Biochemist: The target is HybF, a hydrogenase maturation factor from Dehalobacter sp. DCM.

Target sequence: MHELAVTKRILKLALDHTEQHGGHRVIAIHLAIGEMRNLEEDWTQRYFDHISKGTKAEGASIHVRKIPVLFECRKCGEHFTANLQEDKKILCTRCDSFEYDLVNGRELIVEQLEVK

Starting nanobody: QVQLVETGGGLVQAGGSLRLSCAASGNTSGILQNGWFRQAPGKQRELVAAITSSGNTYYADSVKGRFTISRDNTKGSVYLQMNSLKPEDTAVYYCAAVVLNPDGELDFYWGRGTQVTVSS

Structure prediction before any mutation:
Amino acid sequence: MHELAVTKRILKLALDHTEQHGGHRVIAIHLAIGEMRNLEEDWTQRYFDHISKGTKAEGASIHVRKIPVLFECRKCGEHFTANLQEDKKILCTRCDSFEYDLVNGRELIVEQLEVK
Amino acid sequence: QVQLVETGGGLVQAGGSLRLSCAASGNTSGILQNGWFRQAPGKQRELVAAITSSGNTYYADSVKGRFTISRDNTKGSVYLQMNSLKPEDTAVYYCAAVVLNPDGELDFYWGRGTQVTVSS
């Protein structure tokens, strides 16, 4: 469900760009995706293949560069990262605060389109 | 839009057991991490146990082997089983949650706390 909504947004951006710049067909879509979005590249490609049928983007390959999660502690301002799969707790690494802001890790950016 | 309510606190003799429950209302699908904290009179609040969305658990050294955190993912409830209680476990216990909202921002929720008193 979340993957489908994101994938529809990607398709719309690709098609709008191609229309604006005179492309005939989208060949590849290069994305930067924040790790907090928890999107699987294989599943994103599968959803995209289904929804892109009949469009100029049909058959386009999805390529993902992941942007790591970065937090900023609300108490002391320390920037820290976390491994969401491996860590046993997620606290500020300097002061152990349970409260922090998300600085990086939510991105969904089309970095490049390859068109013909 | 999450509210946390602790139950299960009370007075217990040393060596006894209590089970704390943390009921969450609202949308719990974005929980990144749950925690149990405690604060004794005159001391700073400390993390006692945590459980991440991946199911990894953490325990403070002072409670390892005696306390167990668990989560019921269908109800969104979090529990702290406290065994072999000692007078130094006397504190107000708070549950906490870190939630990733659909908008992609983090929200932090704290319960009002439940008193645990361990008598000798």

Where is the site?

Structural biologist: It spans target Met36, Phe71, Arg74, the loop from Leu84 to Leu91, and Phe98 through Arg106. Numbering is sequential along each chain, not an antibody scheme. All structures and outcomes here are model predictions, untested by experiment.

Biochemist: Substitutions are in the nanobody, and the partners I name are the target's. What does F108H do? Phe108, in CDR3, rests against Arg74, Phe98, Glu99 and Tyr100.

Structural biologist: The mutant is more likely to bind, by the model, and becomes the working design. His108 gives up target Phe98 but hydrogen-bonds to the Tyr100 backbone, so a polar ring probably suits this spot.

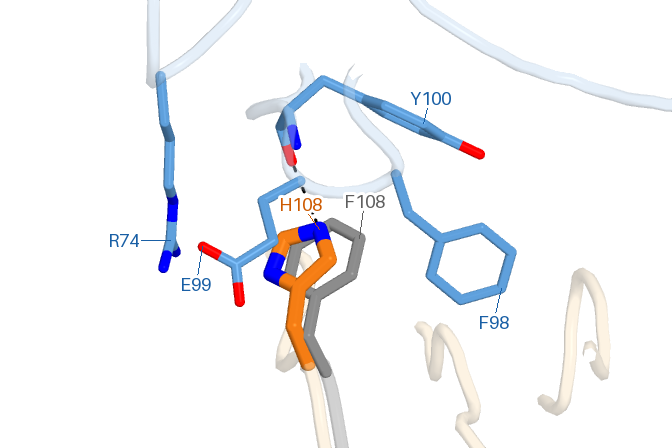
F108H beside target Arg74, Phe98, Glu99 and Tyr100, with the old side chain gray, the new orange and the target blue. Only one of the repeated predictions is pictured each time, with dashes for its possible hydrogen bonds; only those that persist from model to model count as bonds in the text.

Biochemist: And S54G/N56G/H108F? In CDR2, Ser54 bonds to the Leu84 backbone and Asn56 to that of Gln85, Glu86 and Asp87, while His108 bonds to Tyr100.

Structural biologist: Predicted binding becomes less likely. Phe108 regains target Phe98, but all those hydrogen bonds vanish, which may be the cost.

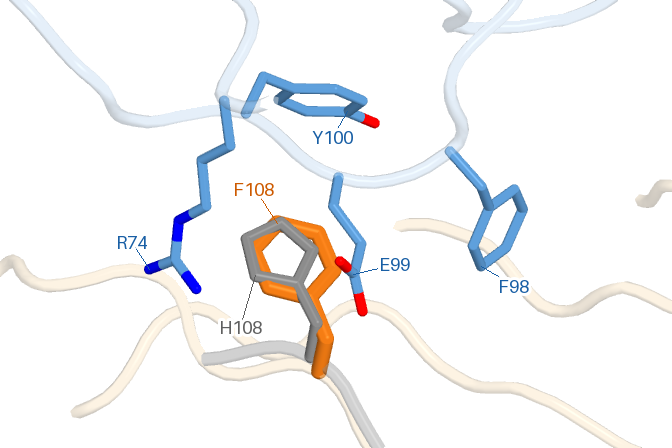
H108F with target Arg74, Phe98, Glu99 and Tyr100.

Biochemist: What about T52I/Y58G/Y59E in CDR2? Thr52 touches Lys88, Tyr58 touches Lys88 and Lys89, and Tyr59 has no lasting partner.

Structural biologist: The model finds binding more likely, so all three carry forward. Ile52 meets target Lys89 and Ile90, Gly58 bonds backbone to backbone with Lys88, and Glu59 stays free. Nanobody Glu105 gains a salt bridge to target Arg106. Better hydrophobic packing may help, though no substitution is isolated.

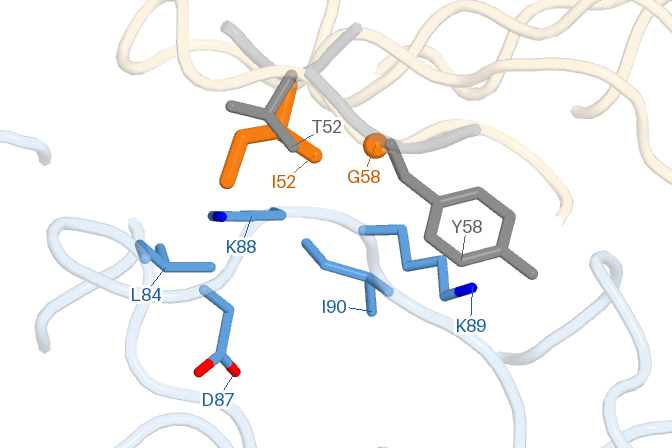
T52I/Y58G with target Leu84, Asp87, Lys88, Lys89 and Ile90.

Biochemist: Take T57G/L100F. Thr57 grazes Lys88, and Leu100, in CDR3, contacts Met36.

Structural biologist: This mutant is more likely to bind in the model, and both substitutions join the working design. Phe100 spans target Met36, Leu102 and Arg106, plausibly covering more nonpolar surface. Gly57 still only grazes Lys88, and nanobody Ser54 and Gly58 lose their hydrogen bonds.

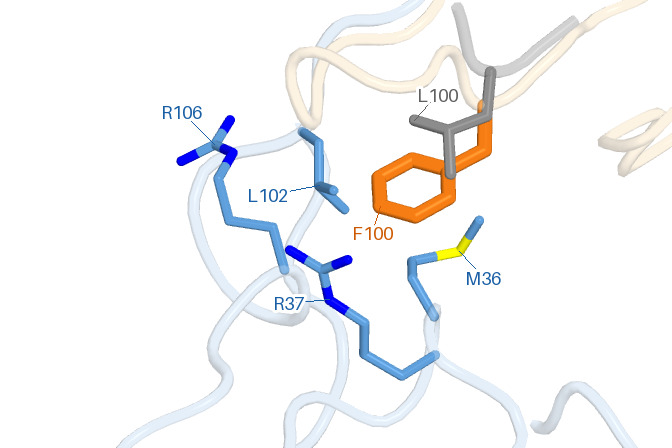
L100F with target Met36, Arg37, Leu102 and Arg106.

Biochemist: How does L32F/H108M fare? Leu32, in CDR1, sits against Met36, Phe71 and Ile90, and His108 now bonds to the Phe98 and Tyr100 backbone.

Structural biologist: It is less likely to bind, the model says. Phe32 trades target Phe71 for Tyr100, and Met108 touches Phe98 and Glu99 without the backbone bonds. Either change could be responsible.

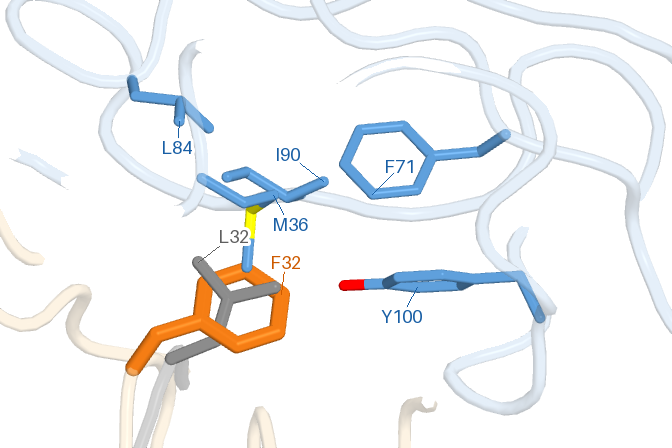
L32F with target Met36, Phe71, Leu84, Ile90 and Tyr100.

Biochemist: And N56S/V98Y? Asn56 bonds to the Gln85 and Glu86 backbone, and CDR3's Val98 lies against Phe98 and Tyr100.

Structural biologist: Binding is far less likely, by the model. Ser56 loses its bonds. Tyr98 adds backbone bonds to both target aromatics, but the Glu105 salt bridge disappears, so its bulk may displace CDR3.

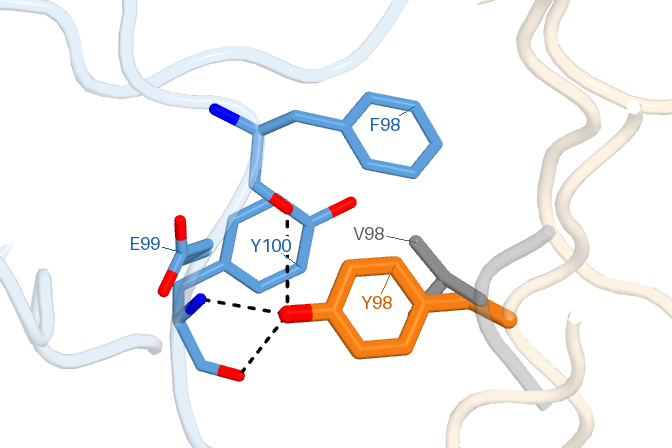
V98Y with target Phe98, Glu99 and Tyr100.

Biochemist: What of G57M, where the glycine skims Lys88?

Structural biologist: The predicted chance of binding is about the same, so Gly57 stays. Nanobody Gly58 recovers its bond to target Lys88, but Met57 adds almost no contact, suggesting a peripheral position.

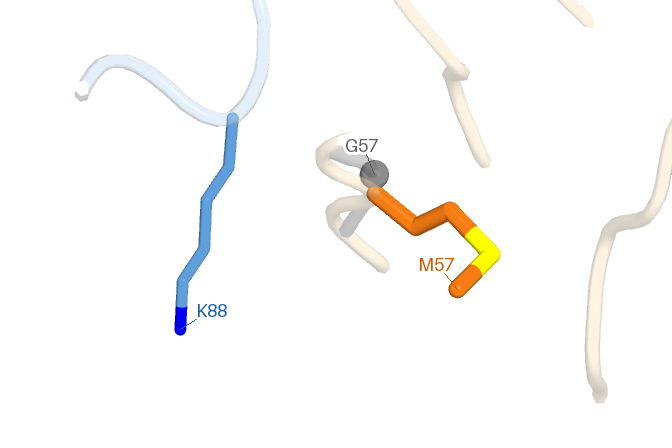
G57M with target Lys88.

Biochemist: Consider Q33W/A96I. Gln33, in CDR1, bonds to Tyr100 and the Ile90 backbone, and both it and CDR3's Ala96 touch Phe98.

Structural biologist: The model rates this far less likely to bind and cannot place it reliably. Two larger side chains may overcrowd target Phe98, and tryptophan cannot copy glutamine's bonding.

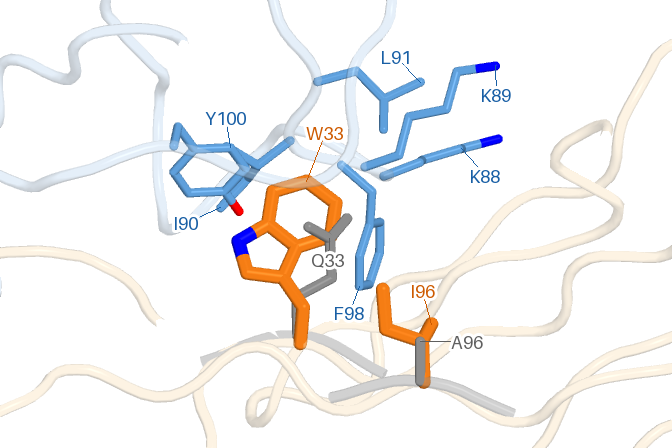
Q33W/A96I, overlaid on the working design's pose, with target Lys88, Lys89, Ile90, Leu91, Phe98 and Tyr100.

Biochemist: And L32Y alone, replacing the leucine against Met36, Phe71 and Ile90?

Structural biologist: That makes binding less likely in the model. Tyr32 leaves target Phe71 and hydrogen-bonds to Tyr100, which loses contact with nanobody Val98, as in the Phe32 mutant. An aromatic ring here may intrude on neighboring packing.

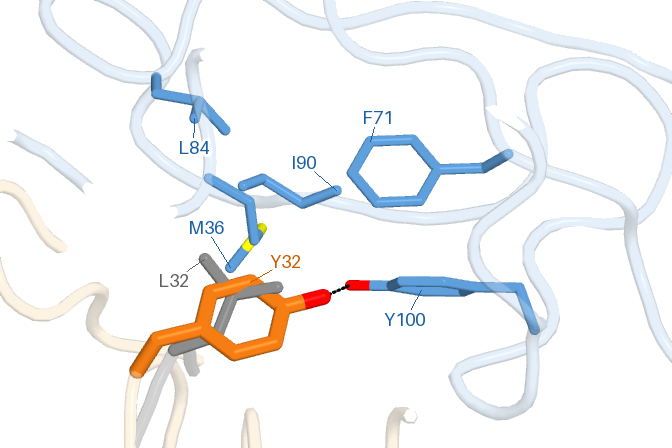
L32Y with target Met36, Phe71, Leu84, Ile90 and Tyr100.

Biochemist: What does L32I do at those same contacts?

Structural biologist: Predicted binding is about as likely as before, and Leu32 remains. Ile32 keeps only target Met36, so losing Phe71 probably does not by itself explain the aromatic results.

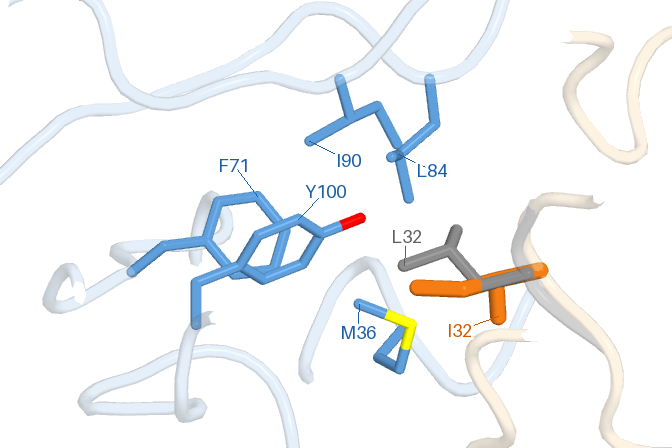
L32I with target Met36, Phe71, Leu84, Ile90 and Tyr100.

Biochemist: How about I51Y/N56T? CDR2's Ile51 brushes Lys88, while Asn56 lies against it and bonds to Gln85 and Glu86.

Structural biologist: The model sees little difference, so neither is kept. Tyr51 remains marginal, and Thr56 retains target Lys88 without the bonds. Those may be dispensable, or offset by new contacts from nanobody Leu32 and Ile52.

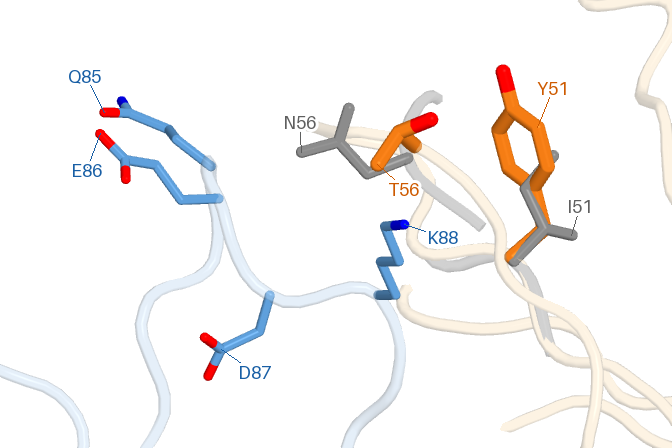
I51Y/N56T with target Gln85, Glu86, Asp87 and Lys88.

Biochemist: And S54G/F100L? Ser54 now touches Gln85, and Phe100 covers Met36, Leu102 and Arg106.

Structural biologist: This pair is less likely to bind, by the model. Leu100 reaches only target Met36, Gly54 has no stable partner, and nanobody Asn56 loses its contacts. Both patches thin out, so the cause may be shared.

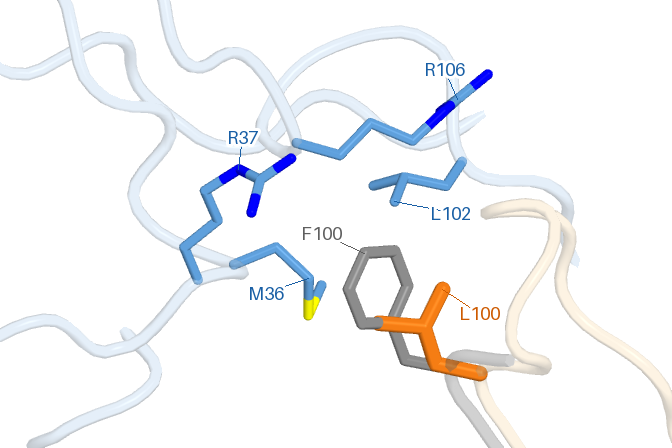
F100L with target Met36, Arg37, Leu102 and Arg106.

Biochemist: What happens with L32N/F100S/L106K? Leu32 and Phe100 share Met36, and CDR3's Leu106 nestles against Phe71, Tyr100, Asp101 and Leu102.

Structural biologist: Binding becomes far less likely, and the model finds no dependable arrangement. Putting three polar side chains in place of hydrophobic ones probably dismantles the interface's core.

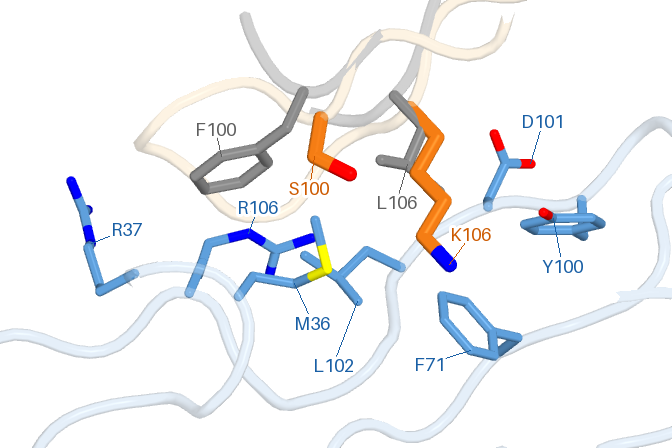
F100S/L106K, overlaid on the working design's pose, with target Met36, Arg37, Phe71, Tyr100, Asp101, Leu102 and Arg106.

Biochemist: And L32S/V98S/F100Y? Leu32 and Phe100 meet Met36, and Val98 meets Phe98 and Tyr100.

Structural biologist: By the model, it is much less likely to bind. Ser32 scarcely reaches target Met36, and Ser98 keeps only Phe98. Nanobody Tyr100 holds Met36 and Leu102 but not Arg106, and the Glu105 salt bridge goes. Lost hydrophobic packing is a plausible cause.

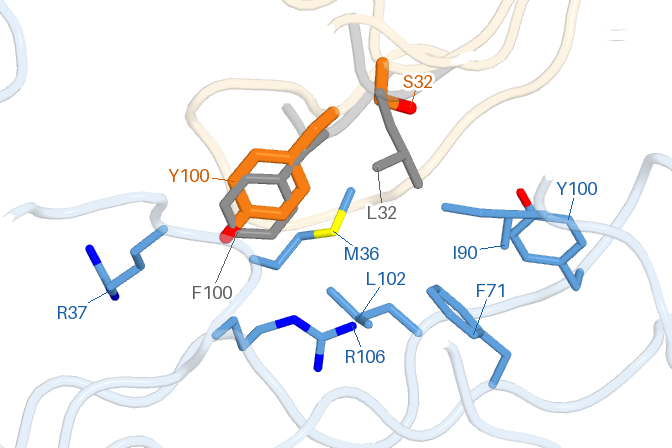
L32S/F100Y with target Met36, Arg37, Phe71, Ile90, Tyr100, Leu102 and Arg106.

Biochemist: What about G58A, where the glycine just reaches Lys88?

Structural biologist: The modelled likelihood of binding is essentially unchanged, so Gly58 stays. Ala58 only brushes target Lys88 and Lys89, suggesting room for a methyl group but little reward.

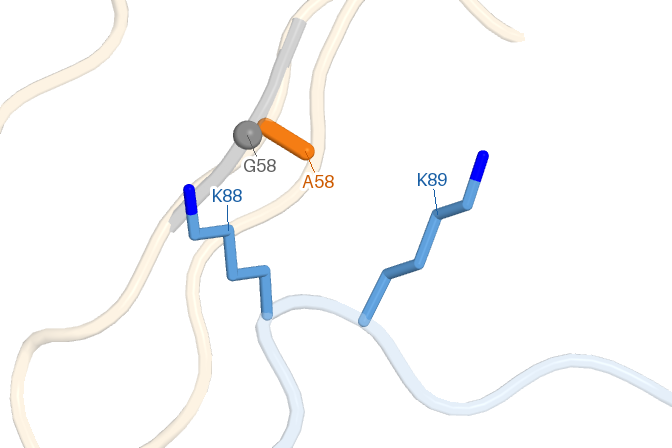
G58A with target Lys88 and Lys89.

Biochemist: Take G35Y/N56M/G104V. CDR1's Gly35 grazes Phe98, Asn56 bonds to Gln85 and Glu86, and the backbone of CDR3's Gly104 bonds to Arg106.

Structural biologist: The model makes this far less likely to bind. Tyr35 contacts target Ile90, Leu91 and Phe98, while nanobody Gln33 loses Phe98 and Tyr100, perhaps through crowding. Met56 touches Glu86 and Lys88 without bonding, and Val104 loses Arg106.

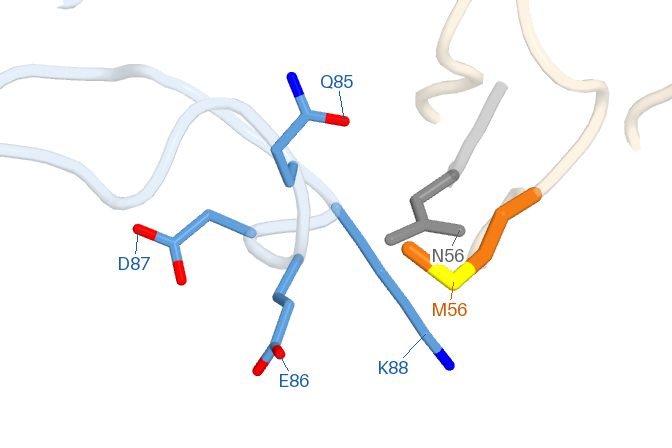
N56M with target Gln85, Glu86, Asp87 and Lys88.

Biochemist: And F100V/G104Q/E105D? All three original residues engage Arg106, and Phe100 also covers Met36 and Leu102.

Structural biologist: The prediction is that binding is less likely. Gln104 keeps the backbone bond to target Arg106 and Asp105 keeps the salt bridge, but Val100 touches only Met36. The missing ring is the likeliest explanation, though it is not isolated.

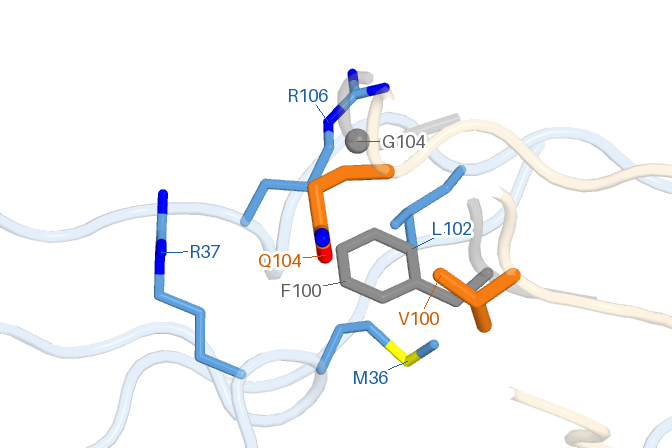
F100V/G104Q with target Met36, Arg37, Leu102 and Arg106.

Biochemist: Which design comes out best?

Structural biologist: The one carrying T52I/T57G/Y58G/Y59E/L100F/F108H. By the model, it is far more likely to bind than the starting nanobody, with a confidently predicted interface.

Final sequence: QVQLVETGGGLVQAGGSLRLSCAASGNTSGILQNGWFRQAPGKQRELVAAIISSGNGGEADSVKGRFTISRDNTKGSVYLQMNSLKPEDTAVYYCAAVVFNPDGELDHYWGRGTQVTVSS

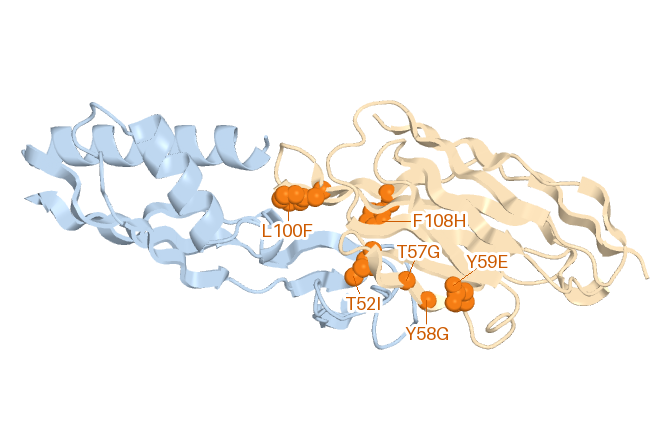
The final complex, target pale blue and nanobody pale orange, with side chains that differ from the start as orange spheres.

Biochemist: So what does this target want from a binder?

Structural biologist: The predictions favor a hydrophobic core with well-placed hydrogen bonds. On the nanobody, that means aliphatic residues at 32, 98 and 106 against target Met36, Phe71, Phe98 and Tyr100, phenylalanine at 100 reaching Leu102 and Arg106, and isoleucine at 52 against Ile90. Nanobody His108 bonds to the target backbone, Gln33 links Ile90 and Tyr100, and an acidic residue at 105 pairs with Arg106. Positions 57 and 58 show some tolerance.

The predictions disfavor an aromatic at nanobody position 32. Mutants that add bulk around target Phe98, shrink nanobody Phe100 or make the core polar also fare worse, though that evidence comes from combined substitutions.